# Reading a nanobody interface on PilT, one trial at a time

The target here is the bacterial twitching motility protein PilT; the sequence shown may be only one domain of it.

Target sequence: MNGNRYLLDTNAIIALLRGNQQVLQQLQTSEWLGISIISQLEFLSFSGLSENDREVFDQFLERVEVIGLDPSQGDLIELAIQLRQQSRLPLPDVIIAATAMHANAALITADQELQTIQALMVVAFVP

The binder is a nanobody, a single antibody domain that usually grips its target through three loops, CDR1, CDR2 and CDR3.

Starting binder sequence: DVQLQASGGGSVQAGGSLRLSCVASQNISGVNYVGWYRQVPGSQRERVALIIAFLYFYAGSVEGRFTISRDNAKNSIYLQMNNLKPEDSAVYYCRAIGDSDYWGQGTQVTVSS

Co-folded model of the target and the binder:
Amino acid sequence: MNGNRYLLDTNAIIALLRGNQQVLQQLQTSEWLGISIISQLEFLSFSGLSENDREVFDQFLERVEVIGLDPSQGDLIELAIQLRQQSRLPLPDVIIAATAMHANAALITADQELQTIQALMVVAFVP
Amino acid sequence: DVQLQASGGGSVQAGGSLRLSCVASQNISGVNYVGWYRQVPGSQRERVALIIAFLYFYAGSVEGRFTISRDNAKNSIYLQMNNLKPEDSAVYYCRAIGDSDYWGQGTQVTVSS
Repeated sequence: MNGNRYLLDTNAIIALLRGNQQVLQQLQTSEWLGISIISQLEFLSFSGLSENDREVFDQFLERVEVIGLDPSQGDLIELAIQLRQQSRLPLPDVIIAATAMHANAALITADQELQTIQALMVVAFVP
Repeated sequence: DVQLQASGGGSVQAGGSLRLSCVASQNISGVNYVGWYRQVPGSQRERVALIIAFLYFYAGSVEGRFTISRDNAKNSIYLQMNNLKPEDSAVYYCRAIGDSDYWGQGTQVTVSS
């Protein structure tokens, strides 16, 4: 049951806030929206981030579920380990992909390499 | 080509209110990214308020004072501005992003102390 459950990667969040129509279409039909804590860290750590951009992102965070990592999430951690061993993806991408799988959500991403991961449901967009 | 016509600007004393309107020349009910931006001379346009699908966003400096809304039956986007401050003085632009990125011509808001 993941047709209307979406997890956005960092670039999908940026695209949404810039008016990308493909990402907007997914939000209109969503029943659940989430992001990994990794995407929150990546977005907020960008050195060129304006105060206006930060304010809009903080409001976006109020409307989505932010999924972190903690010791009680053994299944999520094991998924991430397996993805790390099976791919050449950077660790941030591994955690984001594993988070989507764990949350039973499709990952909204423009990353073509993520589209090759078995058992990861992907909704692609063009930035 | 969609044209956006902004209106409702003017001069007002601090603490006053204004309501900006933006009327589209064509049906925008299917447009899911609309907003108001503002610009003072020498600065970039900044986001004031946005509607992105069902999500509403406000600049921190206007939160609680400004309200964005839309009326699809009238092809209109509104900005209700209450408790205006001199720092709200700017040219206000409406925007709609659909198949293309459309901007209104701007309407001047001047708030005097």

Residue numbers count along each chain as shown, not by an antibody scheme. Every structure and every binding outcome below is computed; none has been measured.

The site is mostly helical. One part offers target leucines L16, L17, L24 and L27, with the polar Q21 and Q28 among them. Another offers the acidic D53 and E55, then V56, Q59, F60 and the positively charged R63. In the starting model, binder Y33 and N32 sit over the first part, F57 covers V56, Q59 and F60, and R47 pairs with D53. Each trial mutates the parent sequence, meaning the best design so far.

Trial 1. The mutations are N32T+Y56H+I97Y. In CDR1, N32 hydrogen-bonds to target Q28; in CDR2, Y56 grazes target Q59 and R63; in CDR3, the backbone of I97 hydrogen-bonds to target Q21. What happens to affinity for the target when all three are introduced into the binder?
Prediction: affinity falls sharply, and the parent sequence stays. The model finds no dependable placement for the variant. Threonine's shorter side chain may reach Q28 less well, but the three changes cannot be separated.

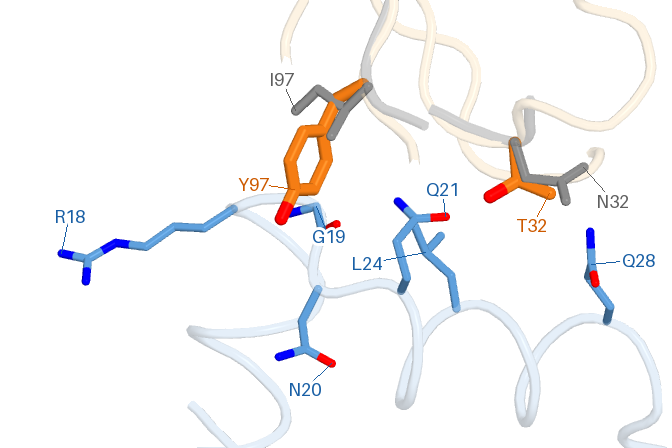
Binder mutations N32T and I97Y, old side chains gray and new ones orange, laid onto the earlier pose beside target residues R18, G19, N20, Q21, L24 and Q28 in blue. Throughout, dashed lines are the polar contacts of just the one model drawn; the text goes by what most predictions agree on, which may be fewer bonds.

Trial 2. The mutations are Y33L+I97M. The side chain of Y33 hydrogen-bonds to the backbone of target L17 and rests against L17, R18, G19 and L24; I97 keeps its backbone bond to target Q21. Might the Y33L+I97M variant be expected to bind the target more poorly?
Prediction: yes, much poorer binding is expected, so the parent sequence is unchanged. No reliable pose emerges. A likely factor is that leucine has no hydroxyl and cannot replace tyrosine's hydrogen bond.

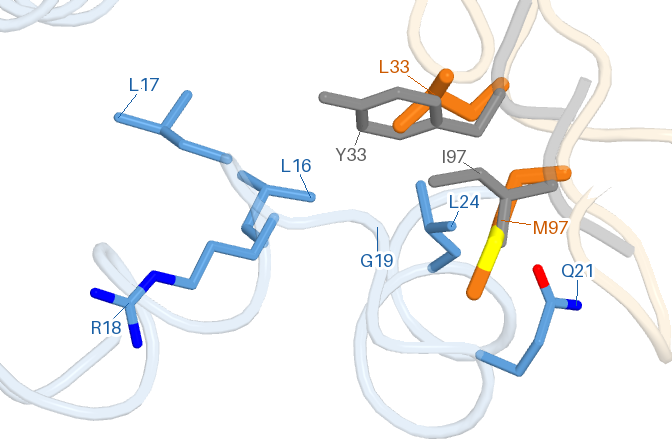
Binder mutations Y33L and I97M near target residues L16, L17, R18, G19, Q21 and L24.

Trial 3. The mutations are F54M+Y56M, both in CDR2. F54 lightly touches target L27, S30 and R63, and Y56 lightly touches target Q59 and R63. Would one anticipate this variant to bind the target less well than the parent sequence?
Prediction: no, comparable binding is anticipated, and the parent sequence is kept. M54 loses its steady contact, while M56 still brushes Q59 and R63. Perhaps little changes because the old contacts were so light.

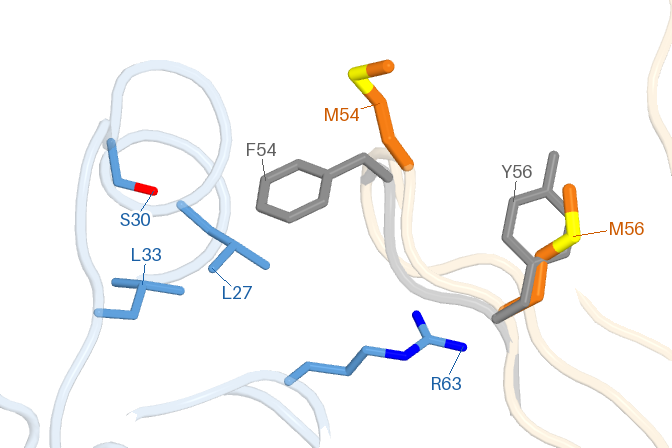
Binder mutations F54M and Y56M near target residues L27, S30, L33 and R63.

Trial 4. The mutations are A53F+L55V+F57W, again in CDR2. A53 lightly meets target L24 and Q28, L55 packs against target R63, and F57 covers target V56, Q59 and F60. What happens to affinity when the three are combined?
Prediction: affinity falls steeply, and the parent sequence stands. The modelled complex is not trustworthy enough to read contacts from. Added bulk at 53 and 57 may crowd the interface, though the trial does not isolate either.

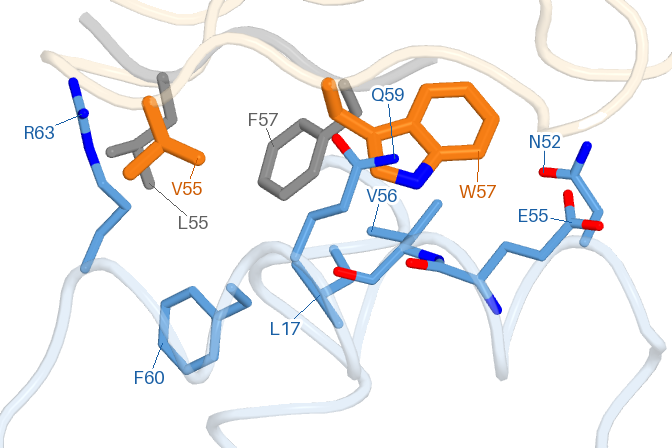
Binder mutations F57W and L55V near target residues L17, N52, E55, V56, Q59, F60 and R63.

Trial 5. The mutations are V34M+F57L. V34, in CDR1, has no steady target contact; F57 still covers target V56, Q59 and F60. Might the V34M+F57L variant be expected to bind the target more poorly?
Prediction: no, it should bind much better, and both mutations enter the parent sequence. L57 keeps all three of F57's neighbors. Nearby, R47 now packs on target V56, L55 on target F60, and the backbone of Y56 bonds to target R63. The smaller leucine may let the loop sit closer, but V34M is not ruled out as a contributor.

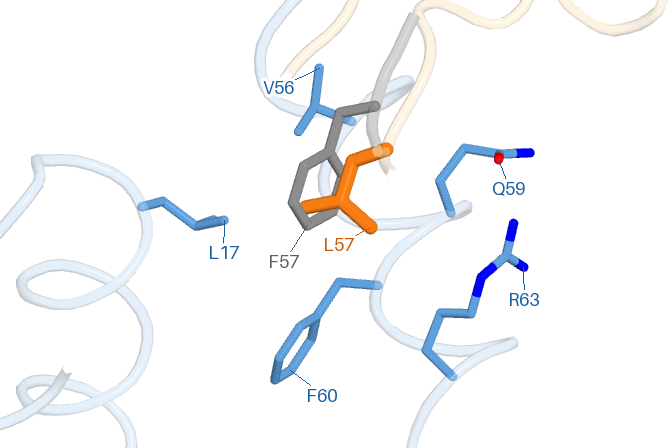
Binder mutation F57L near target residues L17, V56, Q59, F60 and R63.

Trial 6. The mutations are Y58A+D99S. Y58, in CDR2, skims target E55, V56 and Q59; D99, in CDR3, has no steady contact. Would one anticipate this variant to bind the target less well than the parent sequence?
Prediction: no, one would anticipate better binding, and both mutations are carried forward. A58 merely grazes Q59, and S99 grazes target Q21. R47 gains hydrogen bonds to target N52 and the backbone of L17, while some packing by Y33, I52 and L57 is lost. Removing a bulky ring may allow this rearrangement.

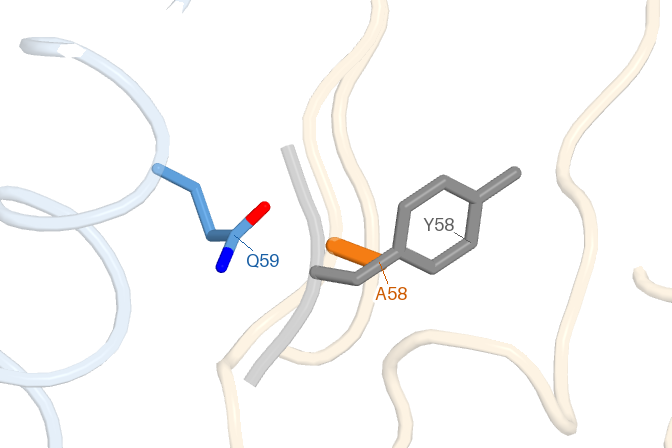
Binder mutation Y58A near target residue Q59.

Trial 7. The mutations are F54A+A59F+D101Q. F54 now packs on target S30, W32 and L33; A59 lightly touches target N52, E55 and V56; D101, in CDR3, brushes target Q21. What happens to affinity when these enter the binder?
Prediction: affinity drops a long way, and the parent sequence remains. No settled pose is found. Alanine is too small to replace the packing of F54, a plausible but unisolated cause.

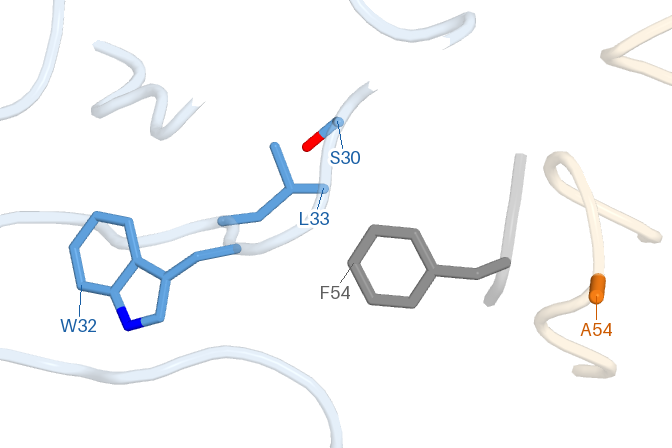
Binder mutation F54A, laid onto the earlier pose, near target residues S30, W32 and L33.

Trial 8. The mutations are N32H+S100A. The side chain of N32 hydrogen-bonds to the backbone of target L24 and packs on target Q28; S100 lightly touches target Q21. Might the N32H+S100A variant be expected to bind more poorly?
Prediction: yes, poorer binding is expected, and the parent sequence is retained. H32 bonds to Q28 instead of L24, and A100 loses its touch. The salt bridge between binder E63 and target R63 also disappears. Losing that charge pairing may contribute, despite new packing by Y33 and F54.

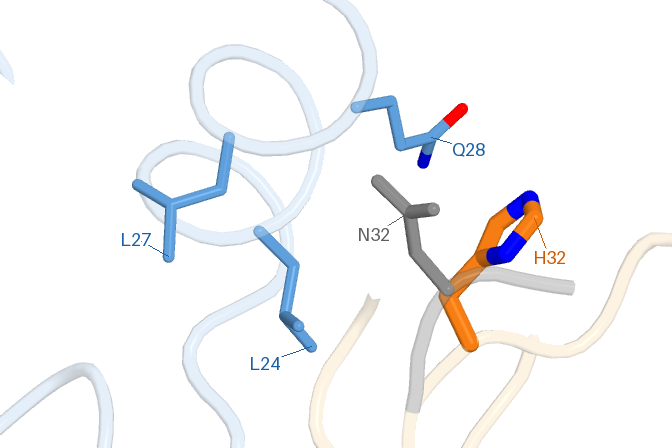
Binder mutation N32H near target residues L24, L27 and Q28.

Trial 9. The mutations are L55P+L57F. L55 packs on target L33, F60 and R63; L57 packs on target Q59, F60 and R63. Would one anticipate this variant to bind less well than the parent sequence?
Prediction: yes, far weaker binding is anticipated, and neither mutation is kept. The model cannot place the complex with confidence. Proline's rigidity may disturb the loop, but the returning phenylalanine could matter too.

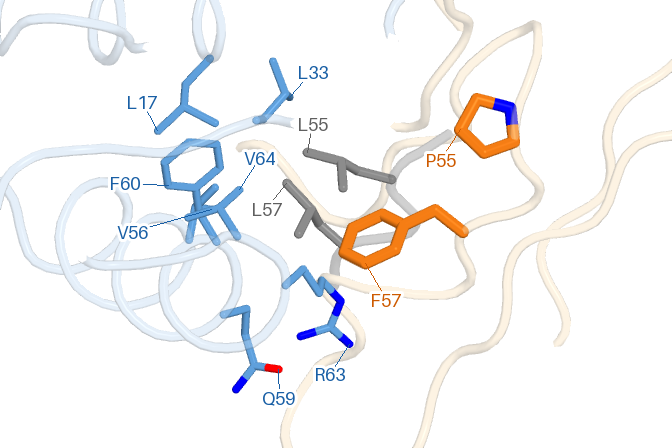
Binder mutations L57F and L55P, laid onto the earlier pose, near target residues L17, L33, V56, Q59, F60, R63 and V64.

Trial 10. The mutations are Y56R+A58L. The backbone of Y56 bonds to target R63, and A58 skims target Q59. What happens to affinity with both in place?
Prediction: affinity falls, and the parent sequence holds. R56 keeps the backbone bond, and L58 skims E55 as well as Q59. N32 loses its bond to L24. Placing a positive charge near the positive R63 is probably unhelpful, though A58L may share the blame.

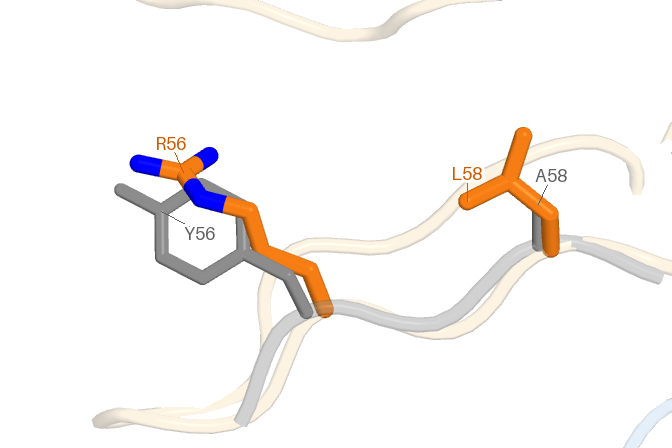
Binder mutations Y56R and A58L, with no target residue close enough to be drawn.

Trial 11. The mutations are Y33F+I97W. The Y33 side chain bonds to the backbone of target L17 and packs on R18, G19 and L24; I97 packs on target G19, Q21 and L24. Might the Y33F+I97W variant be expected to bind more poorly?
Prediction: yes, much poorer binding is expected, and the parent sequence persists. No credible pose results. Phenylalanine keeps the ring but lacks the hydroxyl needed for the hydrogen bond, a likely but unisolated cost.

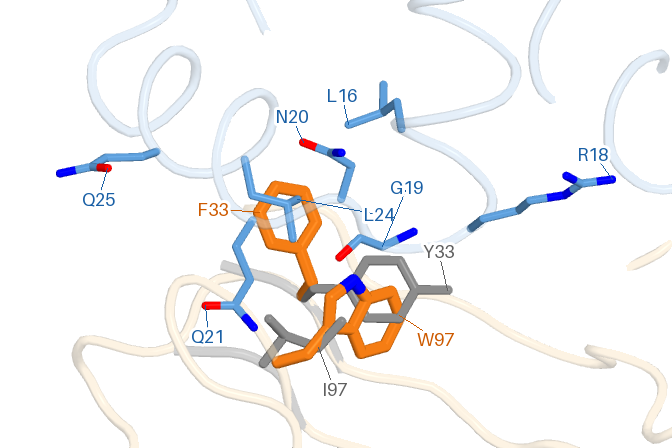
Binder mutations Y33F and I97W, laid onto the earlier pose, near target residues L16, R18, G19, N20, Q21, L24 and Q25.

Trial 12. The mutations are S29F+G30N+Y56E. S29 and G30, in CDR1, have no steady target contact; the Y56 backbone bonds to target R63. Would one anticipate this variant to bind less well than the parent sequence?
Prediction: no, better binding is anticipated, and all three mutations join the parent sequence. E56 retains the backbone bond, F29 and N30 still make no steady contact, and F54 now packs on target L24. A negative charge near R63 may help, although no salt bridge is modelled and the other two changes are not excluded.

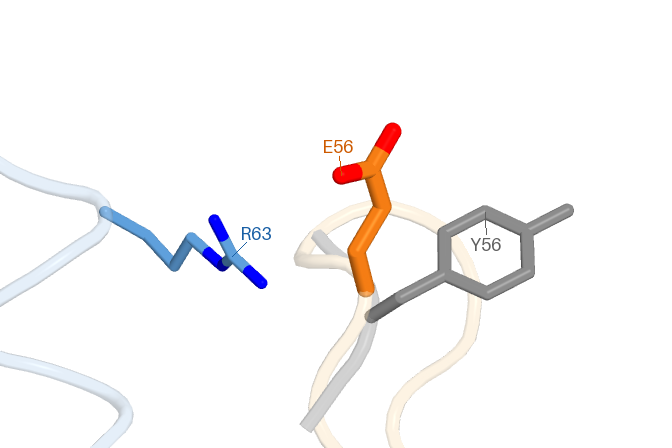
Binder mutation Y56E near target residue R63.

Trial 13. The mutations are I52V+L55M+A58Y. I52 packs on target L16; L55 packs on target F60 and R63, with a backbone bond to R63; the A58 backbone bonds to target Q59. What happens to affinity when all three are introduced?
Prediction: affinity falls sharply, and the parent sequence is untouched. V52 and M55 keep their packing, but the backbone bonds at 55 and 58 are gone. N32 also trades its bond to Q28 for one to L24. These modest shifts do not fully explain so large a drop.

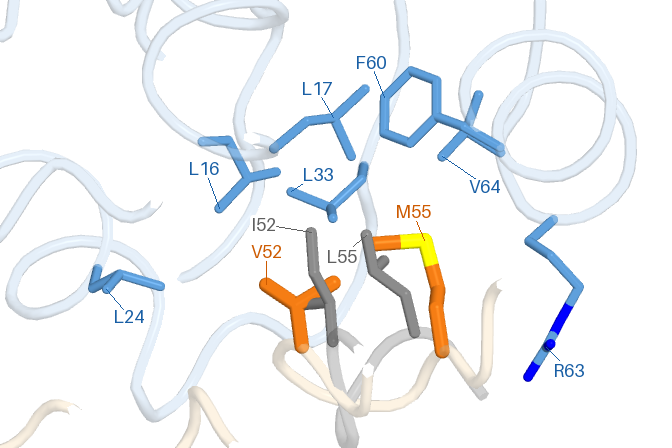
Binder mutations L55M and I52V near target residues L16, L17, L24, L33, F60, R63 and V64.

Trial 14. The mutations are E56K+L57W. The E56 backbone bonds to target R63, and L57 packs on target V56, Q59 and F60. Might the E56K+L57W variant be expected to bind more poorly?
Prediction: yes, far poorer binding is expected, and the parent sequence survives. The computed pose is too uncertain to interpret. Lysine reverses the charge near R63, which may cause repulsion, while tryptophan adds bulk next door.

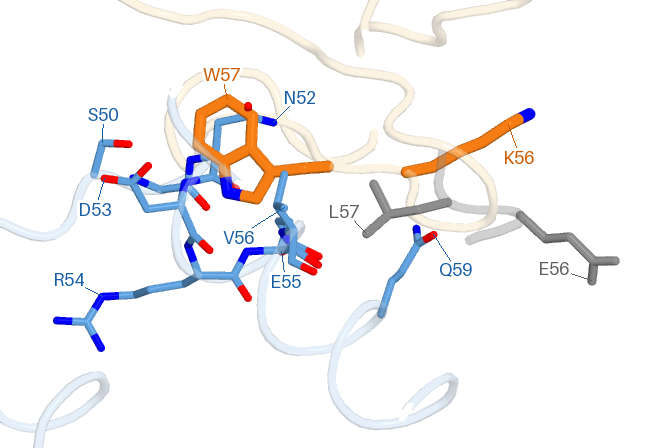
Binder mutations L57W and E56K, laid onto the earlier pose, near target residues S50, E51, N52, D53, R54, E55, V56 and Q59.

Trial 15. The mutations are F54N+S100G. F54 packs on target L24, L27 and Q28; S100 lightly touches target Q21. Would one anticipate this variant to bind less well than the parent sequence?
Prediction: yes, much weaker binding is anticipated, and the parent sequence carries on. N54 only skims L27 and S30, G100 has no steady contact, and R95 loses its hydrogen bond to the backbone of target R18. A small polar side chain is probably a poor substitute for an aromatic ring beside leucines.

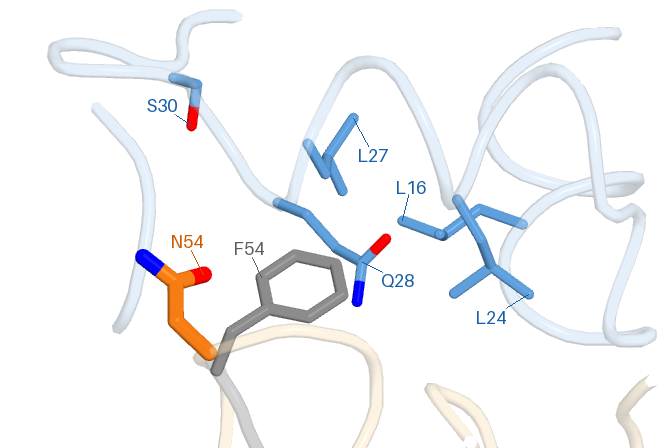
Binder mutation F54N near target residues L16, L24, L27, Q28 and S30.

Trial 16. The mutations are F54N+E56Q+L57F. F54 packs on target L24, L27 and Q28, the E56 backbone bonds to target R63, and L57 packs on target V56, Q59 and F60. What happens to affinity with this trio?
Prediction: affinity falls heavily, and the parent sequence stays as it was. No firm pose is available. Asparagine again gives up nonpolar surface at 54, and glutamine removes the negative charge at 56; their shares cannot be divided.

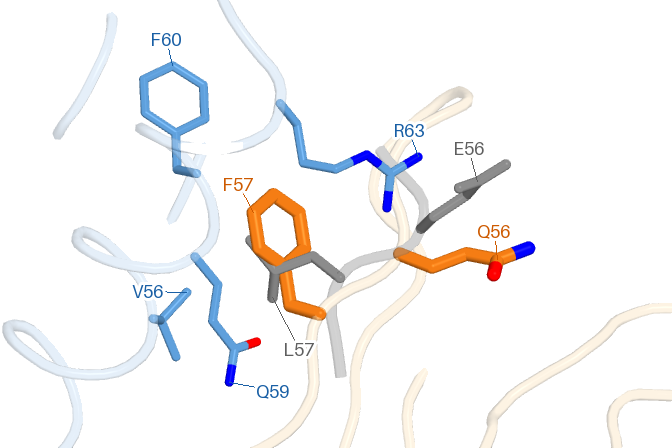
Binder mutations L57F and E56Q near target residues V56, Q59, F60 and R63.

The overall best is therefore the design from trial 12, which carries S29F, G30N, V34M, Y56E, F57L, Y58A and D99S. Its predicted affinity is far better than the starting binder's.

Final binder sequence: DVQLQASGGGSVQAGGSLRLSCVASQNIFNVNYMGWYRQVPGSQRERVALIIAFLELAAGSVEGRFTISRDNAKNSIYLQMNNLKPEDSAVYYCRAIGSSDYWGQGTQVTVSS

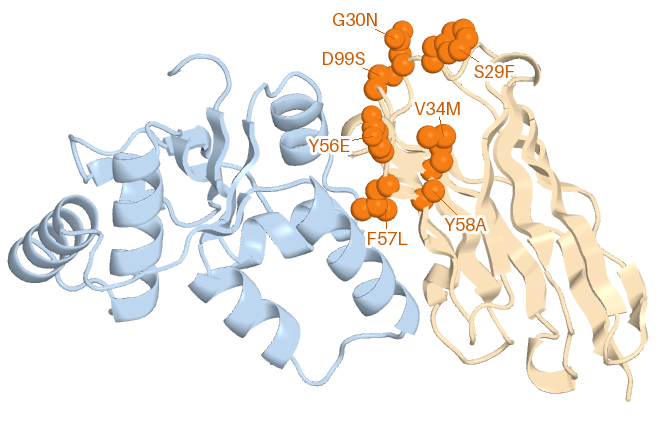
The whole final complex, target pale blue and binder pale orange, with the side chains that differ from the start shown as orange spheres.

What does this target want from a binder? Over the leucine-rich part, the predictions favor Y33 for its side-chain bond to the L17 backbone, N32 for bonding near Q28, and I97 for nonpolar packing. Every substitution tried at these positions accompanies a loss, though always alongside other mutations. F54 is best kept large and nonpolar: methionine looked neutral early on, while alanine and asparagine appeared only in much weaker variants.

Around V56, F60 and R63, the predictions favor leucine at both 55 and 57. They also favor small residues at 58 and 59, where bulkier replacements accompanied losses. At 56, glutamate is favored near the positive R63, and arginine or lysine is best avoided. R47, never varied, pairs with D53 and looks worth keeping. The contributions of F29, N30, M34 and S99 remain unresolved, since none was tested alone.